# Minibinder mutations against an HTH marR-type domain-containing protein

The target is an HTH marR-type domain-containing protein from Oxalobacteraceae.

Target sequence: MGERYLKSVRLLAECMQGFERVSGDAVRQNGLTHAQFDIIATLGNTTGMSYKELGERTLITKGTLTGVIERLEQKGLVLRERSCDDKRSFFVRLTPAGDQVFCDVFPKVIARGKELFTAYSDADFAALEDALGLLRARIRGNDDGDSPTPSPFHLKETP

Starting binder: MTVAEKWALLRRLRREFRRTKRAWLRTGDMGSFRLAYFLKFAQFMVLDALPPDEAREAEDRGGD

A model of the two together, with the target as the first chain:
């Protein structure tokens, strides 16, 4: 057996941590907390969302979501309204100023992620995809098959 | 990737994100948080690779 696999496990862990660091640095360099960016970017290019949908799509707990939204509203970046048809529902959308922040910041953050792959050729992508695909197949034990509803990450639960 | 394939990927990433986030909220496990973070960033990269009108329409309809 040896210990050859430990280098591969380390590299997987370091890649996951590295993606978080790269994107987090880009967000902070543009003057936003991660929570603020998550909400602004999730609302970007939309007409708005309910609190329920924002909670489902963001990395923000329900207990803290209201507070982050209130701070963004105080900054004039979002509007929070009750639905006229369903007063239990809050609807959140970007203001024009919030949309400008989205347009200024979102491309910069995404570009940091894309820059990691700038030097990759098609062959480099294929080699990476092949290596990752082989490991994923071993983890699944080939019980994934050609299921029409595969999870990209089948590590904890079946769909 | 075709536009249709990008949409299929986005839906899969959103589903797995919800599962992973629920695991993080239930357990507090930082591994689950990091995976959910990656899945959210991957969704943003797919959205950036879609034509703007199609990305907007999908986000408007992504409520269900």

All structures and binding effects described here are computed predictions, and none has been measured.

## Step 1: Y37->R

Y37->R, in binder helix 2, is expected to hurt. The tyrosine lies against target E20, H34 and L59 and hydrogen-bonds to S23, H34 and the backbone of G24. With arginine, the binder cannot be placed reliably on the target, which suggests that this design depends on the ring, its hydroxyl or both. The starting design remains the incumbent, the best design so far.

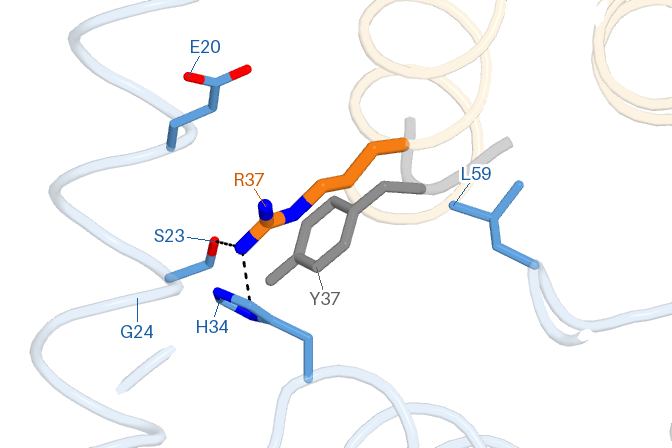
Y37->R with target E20, S23, G24, H34 and L59, showing the old side chain in gray, the new one in orange and target residues in blue. The close-ups each come from a single predicted structure, whose polar contacts are dashed; some don't hold up in repeat predictions, and the text doesn't count them.

## Step 2: G62->Q

Little change is expected from G62->Q, in the binder's C-terminal loop. Glycine hydrogen-bonds through its backbone to target R57, while glutamine hydrogen-bonds to the same arginine and rests against it. One way of holding R57 seems about as good as the other, and the incumbent keeps G62.

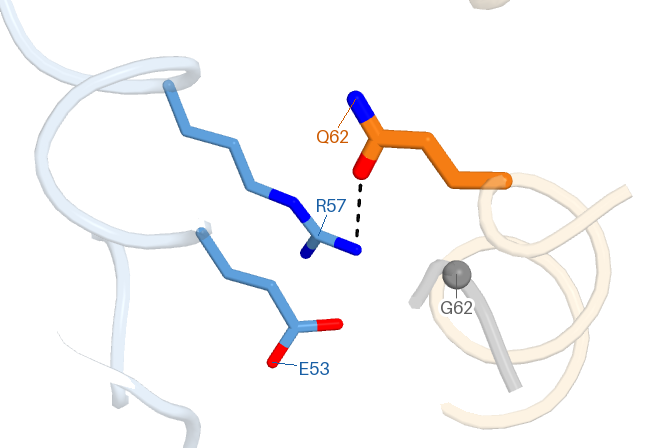
G62->Q beside target E53 and R57.

## Step 3: S32->L and D60->M

Together, S32->L in helix 2 and D60->M in helix 3 are expected to help. Binder position 32 has no lasting target contact before or after. D60 hydrogen-bonds to the backbone of target T47, whereas M60 finds no consistent partner. Elsewhere, binder K40 stops packing against target R57, binder F41 leaves target G113, and binder R12 comes near the similarly charged target R140.

These contacts do not explain the gain. Leucine and methionine generally favor helices more than serine and aspartate do, so the binder's fold may benefit, but neither mutation can be credited separately. Both enter the incumbent.

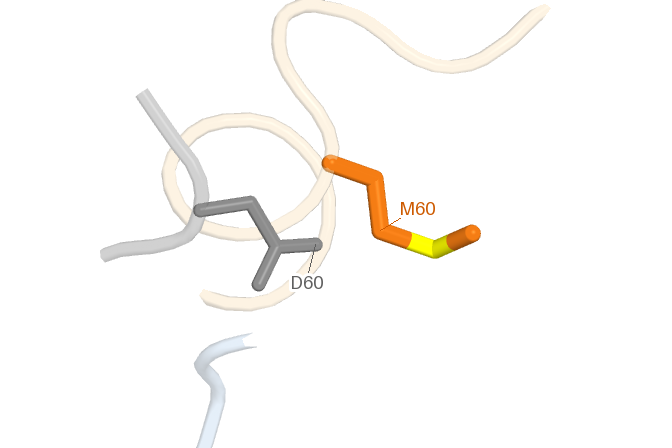
D60->M, with the old binder laid onto the new pose and no target residue near enough to draw.

## Step 4: E16->R and F44->S

Pairing E16->R in helix 1 with F44->S in helix 2 is expected to hurt badly. Binder E16 has no regular target partner, but F44 sits against a hydrophobic patch formed by target F37, A41 and F106. The variant has no dependable bound structure. A small, polar serine would leave that patch uncovered, making it the likelier cause, although the charge reversal at position 16 may contribute. Neither mutation is kept.

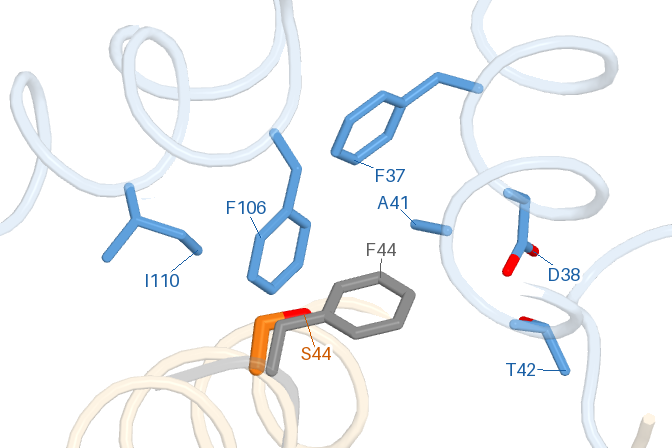
F44->S laid onto the earlier design's pose, with target F37, A41, F106 and neighboring residues.

## Step 5: Y37->R

On the incumbent carrying L32 and M60, Y37->R is expected to hurt severely. Binder Y37 still touches target E20, H34 and L59 and hydrogen-bonds to S23 and H34. Replacing it again leaves the binding mode uncertain, perhaps because a flexible, charged side chain anchors this design less well than a rigid ring. The incumbent is unchanged.

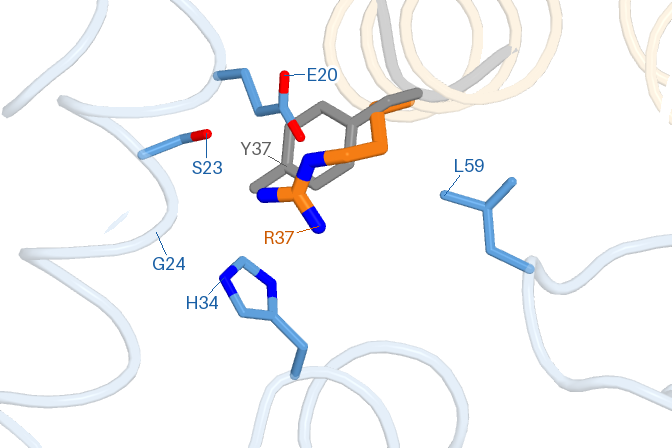
Y37->R overlaid on the earlier design's pose, among target E20, S23, G24, H34 and L59.

## Step 6: L35->I

L35->I, in helix 2, is expected to make little difference. Leucine and isoleucine each only graze target M16, so this exchange of similar hydrophobic side chains probably has little to act on. Binder K40 regains its packing against target R57 without evident benefit. L35 stays.

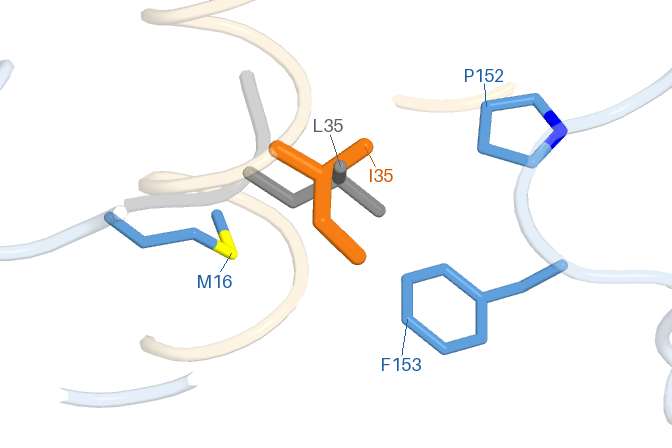
L35->I with target M16, P152 and F153.

## Step 7: E59->R

The charge reversal E59->R, in helix 3, is expected to help. Glutamate rests against target T46. Arginine instead hydrogen-bonds to the backbone of target A41 and G44 and leans on F102, while its own backbone bonds to target R57. Nearby, binder R56 gains a hydrogen bond to target N45, and the backbone of binder R61 gains one to target R57. Binder D48 loses contact with target F106.

Arginine is long and can donate hydrogen bonds to backbone carbonyls, which a charged glutamate cannot. That plausibly fastens helix 3 more firmly to the target. R59 joins the incumbent.

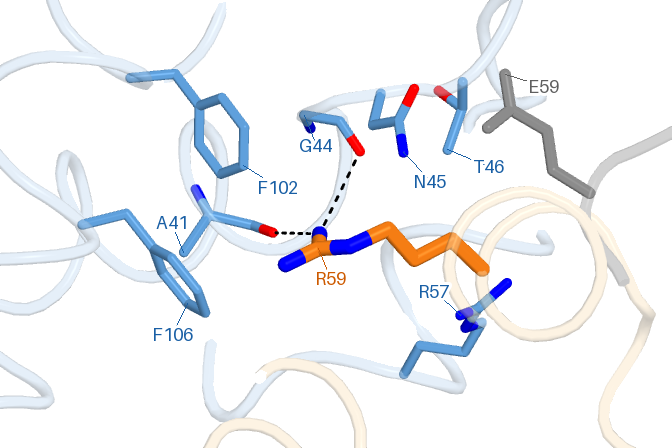
E59->R, with the old binder laid onto the new pose, near target A41, G44, N45, T46, R57 and F102.

## Step 8: Y37->F and D48->E

Y37->F and D48->E, both in helix 2, are expected to hurt in combination. Phenylalanine keeps the ring against target E20, H34 and L59 and touches S23, but lacks the hydroxyl needed to hydrogen-bond to that serine. Binder E48 retains the contact with target I110 and adds F106, yet loses the salt bridge that D48 makes with target K114. Either lost polar interaction could account for the result. The incumbent takes neither mutation.

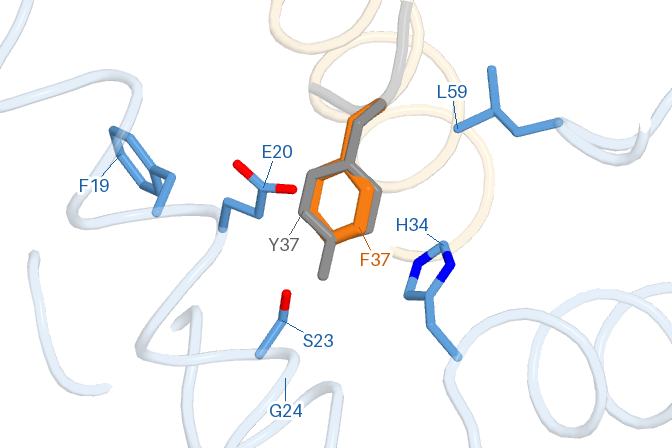
Y37->F with target F19, E20, S23, G24, H34 and L59.

## Step 9: K21->M and F38->Y

Combining K21->M in helix 1 with F38->Y in helix 2 is expected to hurt greatly. Binder K21 hydrogen-bonds to the backbone of target G55 and T58, and binder F38 nestles against target M16 and F19. No trustworthy complex is predicted for the variant. Methionine cannot replace lysine's amino group, and tyrosine brings a hydroxyl to a nonpolar contact, so either or both may be responsible. Both are dropped.

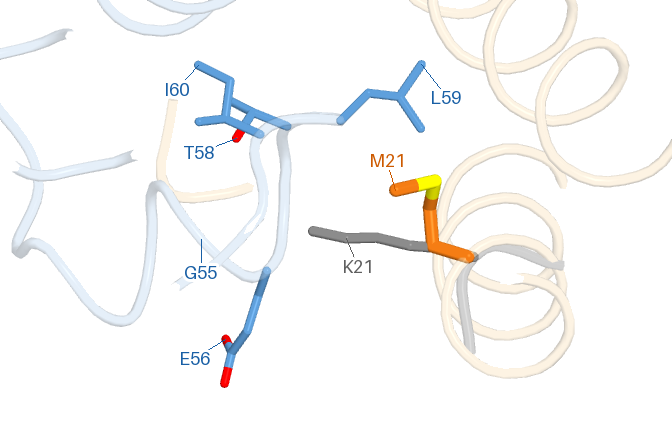
K21->M laid onto the earlier design's pose, beside target G55, E56, T58, L59 and I60.

## Step 10: R34->N

R34->N, in helix 2, is expected to be roughly neutral. Arginine forms a salt bridge with target E20, while the shorter asparagine merely brushes target M16, Q17 and E20. This salt bridge apparently contributes little, as is common when water competes for the charges. The incumbent retains R34.

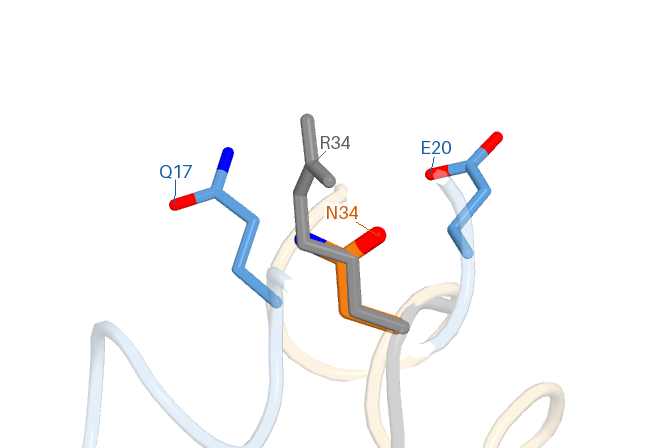
R34->N near target Q17 and E20.

## Step 11: R12->Q and K40->L

R12->Q in helix 1, made with K40->L in helix 2, is expected to hurt a great deal. Binder R12 lies near target R140, so removing its charge looks harmless. Binder K40, however, forms a salt bridge with target D38 and hydrogen-bonds to T42 and the backbone of R57, none of which a leucine side chain can do. The variant cannot be positioned with confidence. Chemistry points to K40->L, though this step does not separate the mutations, and the incumbent stands.

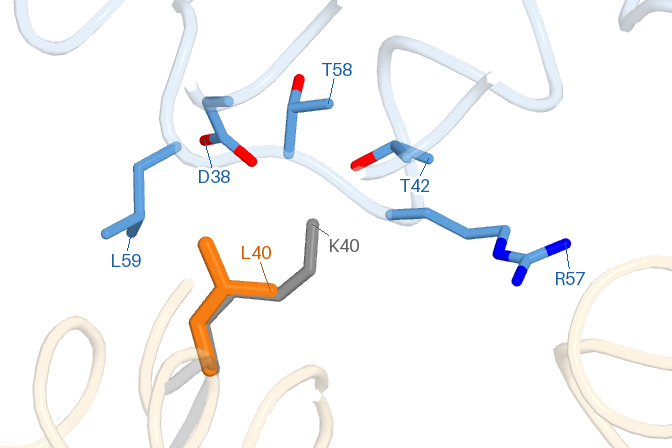
K40->L overlaid on the earlier design's pose, with target D38, T42, R57, T58 and L59.

## Step 12: R12->D

R12->D, in helix 1, is expected to help. The arginine places a positive charge close to target R140, whereas aspartate makes no persistent target contact. With no new salt bridge in the model, the gain probably comes from relieving repulsion, possibly aided by longer-range attraction. D12 is carried forward.

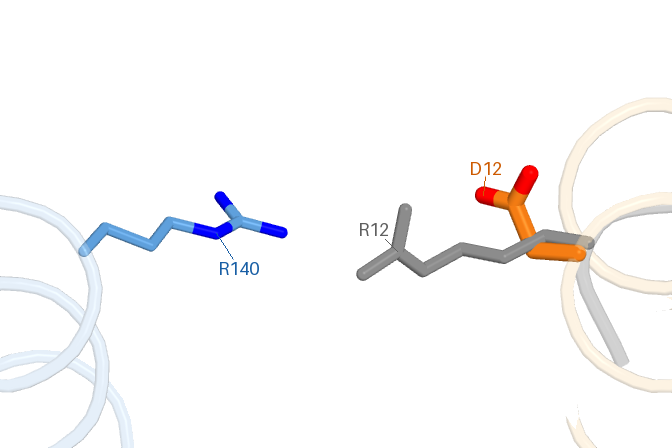
R12->D with target R140.

## Step 13: R59->L

In helix 3, R59->L is expected to hurt sharply. Leucine keeps the backbone hydrogen bond to target R57 but settles against T46, giving up arginine's bonds to the backbone of target A41 and G44 and its contact with F102. Binder R56 also loses its hydrogen bond to target N45. Glutamate and leucine both sit at T46 and both fare worse than arginine, suggesting that reach and hydrogen-bond donors matter here, beyond simply removing a negative charge. R59 stays.

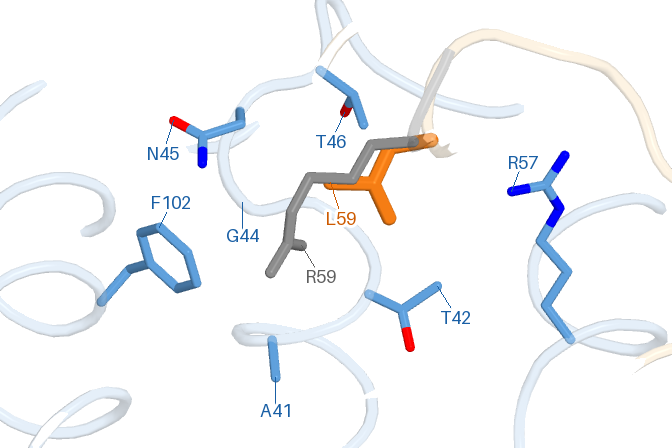
R59->L among target A41, G44, N45, T46, R57 and F102.

## Step 14: Y37->R and F41->H

The helix 2 pair Y37->R and F41->H is expected to hurt badly. Binder Y37 contacts target E20, S23, H34 and L59, with a hydrogen bond to S23. One turn along, binder F41 covers a mostly nonpolar surface made of target F19, S23, V109 and I110. The variant yields no reliable bound arrangement. The more polar histidine may suit that surface poorly, but this step alone cannot divide the loss between the mutations. The pair is not kept.

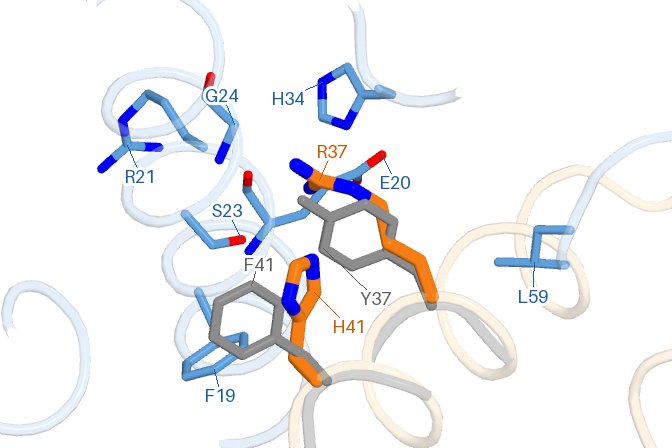
Y37->R and F41->H laid onto the earlier design's pose, with target F19, E20, S23, H34 and L59.

## Step 15: G62->D

G62->D, in the C-terminal loop, is expected neither to help nor to hurt appreciably. Glycine now only skims target E53 and R57. Aspartate forms a salt bridge with R57, while binder R56 loses a hydrogen bond to the backbone of target N45. These changes may cancel, or, as the glutamine result also suggests, contacts from the end of the chain may be worth little. G62 remains.

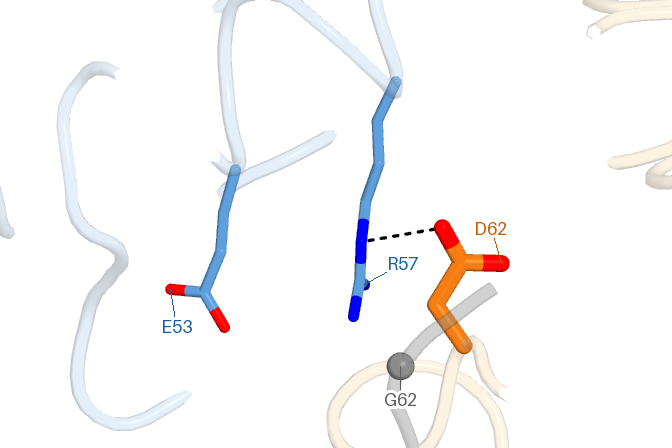
G62->D beside target E53 and R57.

## Step 16: K40->L

By itself, K40->L in helix 2 is expected to hurt severely. It removes the amino group that links the binder to target D38, T42 and the backbone of R57, and the predicted complex becomes unreliable. A hydrocarbon side chain seems ill suited to this polar site. The result suggests that K40->L is enough to explain the loss in step 11. The incumbent keeps its lysine.

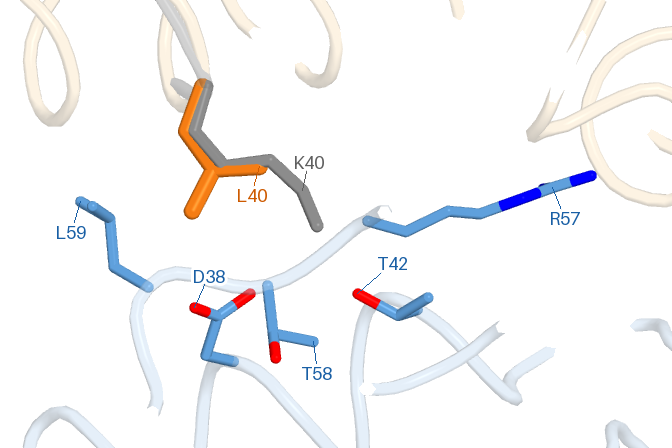
K40->L superimposed on the earlier design's pose, near target D38, T42, R57, T58 and L59.

## Step 17: R61->V

No real change is expected from R61->V, at the end of helix 3. This position hydrogen-bonds to target R57 through its backbone, and valine preserves that bond, which may be why the side chain matters little. Binder M45 loses contact with target F19 at no clear cost. The mutation is not adopted.

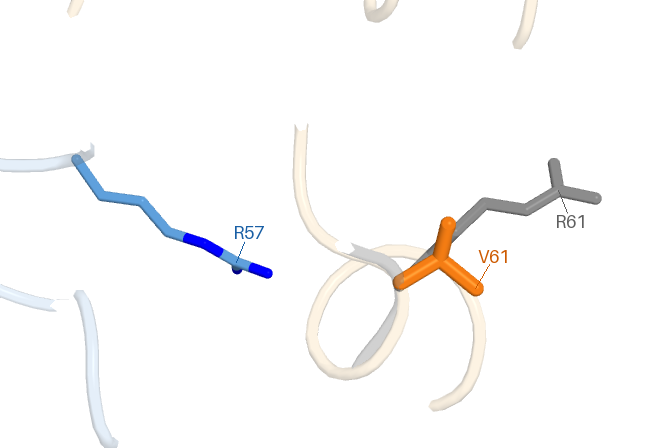
R61->V with target R57.

## Step 18: Y37->R

On the incumbent that now includes D12 and R59, Y37->R is expected to help. Arginine lies against target E20, H34 and L59 as tyrosine does, and trades the hydrogen bond to S23 for a salt bridge with E20. Binder K21 also gains contact with target L59. R37 is kept.

The same mutation is expected to hurt in steps 1 and 5, and only E59->R and R12->D distinguish this background from that of step 5. They may secure the binding mode enough for arginine to exploit target E20, though the contacts do not establish this. Step 14 differs from this variant only by F41->H, which implicates the histidine in that large loss.

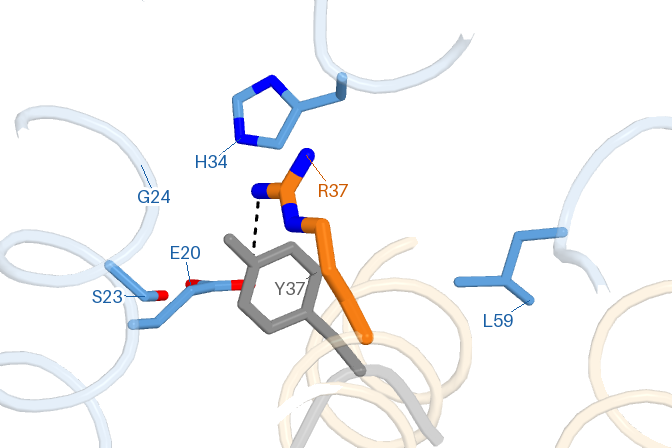
Y37->R among target E20, S23, G24, H34 and L59.

## The design with R12->D, S32->L, Y37->R, E59->R and D60->M

The step 18 variant is the best overall. Together, its mutations are expected to help greatly relative to the start, and its interface is predicted with confidence.

Final binder: MTVAEKWALLRDLRREFRRTKRAWLRTGDMGLFRLARFLKFAQFMVLDALPPDEAREARMRGGD

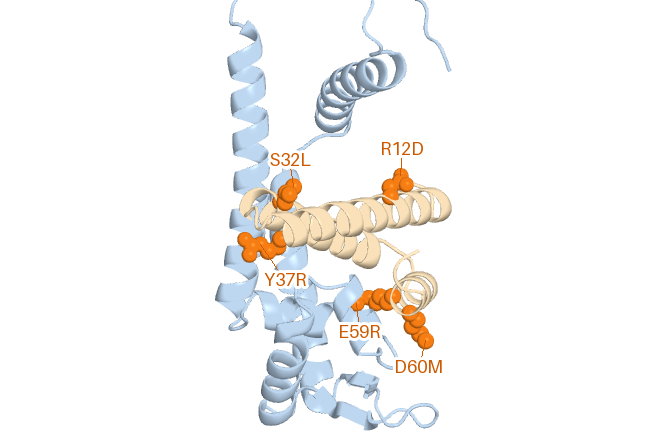
The whole final complex, with the target in pale blue, the binder in pale orange and side chains that differ from the start as orange spheres.

## What this target wants from a binder

The predictions favor a helix 2 with large nonpolar side chains: F38 against target M16 and F19, F41 against target V109 and I110, and F44 against target F37, A41 and F106. Variants with more polar residues at these positions fare much worse, although only the effect at 41 is separated from its accompanying mutation. Binder F17, W24, F33 and A36 surround target L59 in the model, but no step tests them.

The clearest polar preferences are for long, positive hydrogen-bond donors: lysine at binder position 40, facing target D38 and T42, and arginine at 59, reaching the backbone of target A41 and G44. Leucine is strongly disfavored at both. Paired mutations give weaker support for keeping binder K21 by the backbone of target G55 and T58, and binder D48 by target K114. At binder position 37 the choice depends on context, with tyrosine favored in the earlier backgrounds and arginine once D12 and R59 are present.

The predictions also favor avoiding a positive charge at binder position 12, near target R140, and keeping L32 and M60 as a pair. Binder positions 34, 35, 61 and 62 tolerate the substitutions tried, and even removing a salt bridge at 34 or adding one at 62 leaves predicted binding about the same.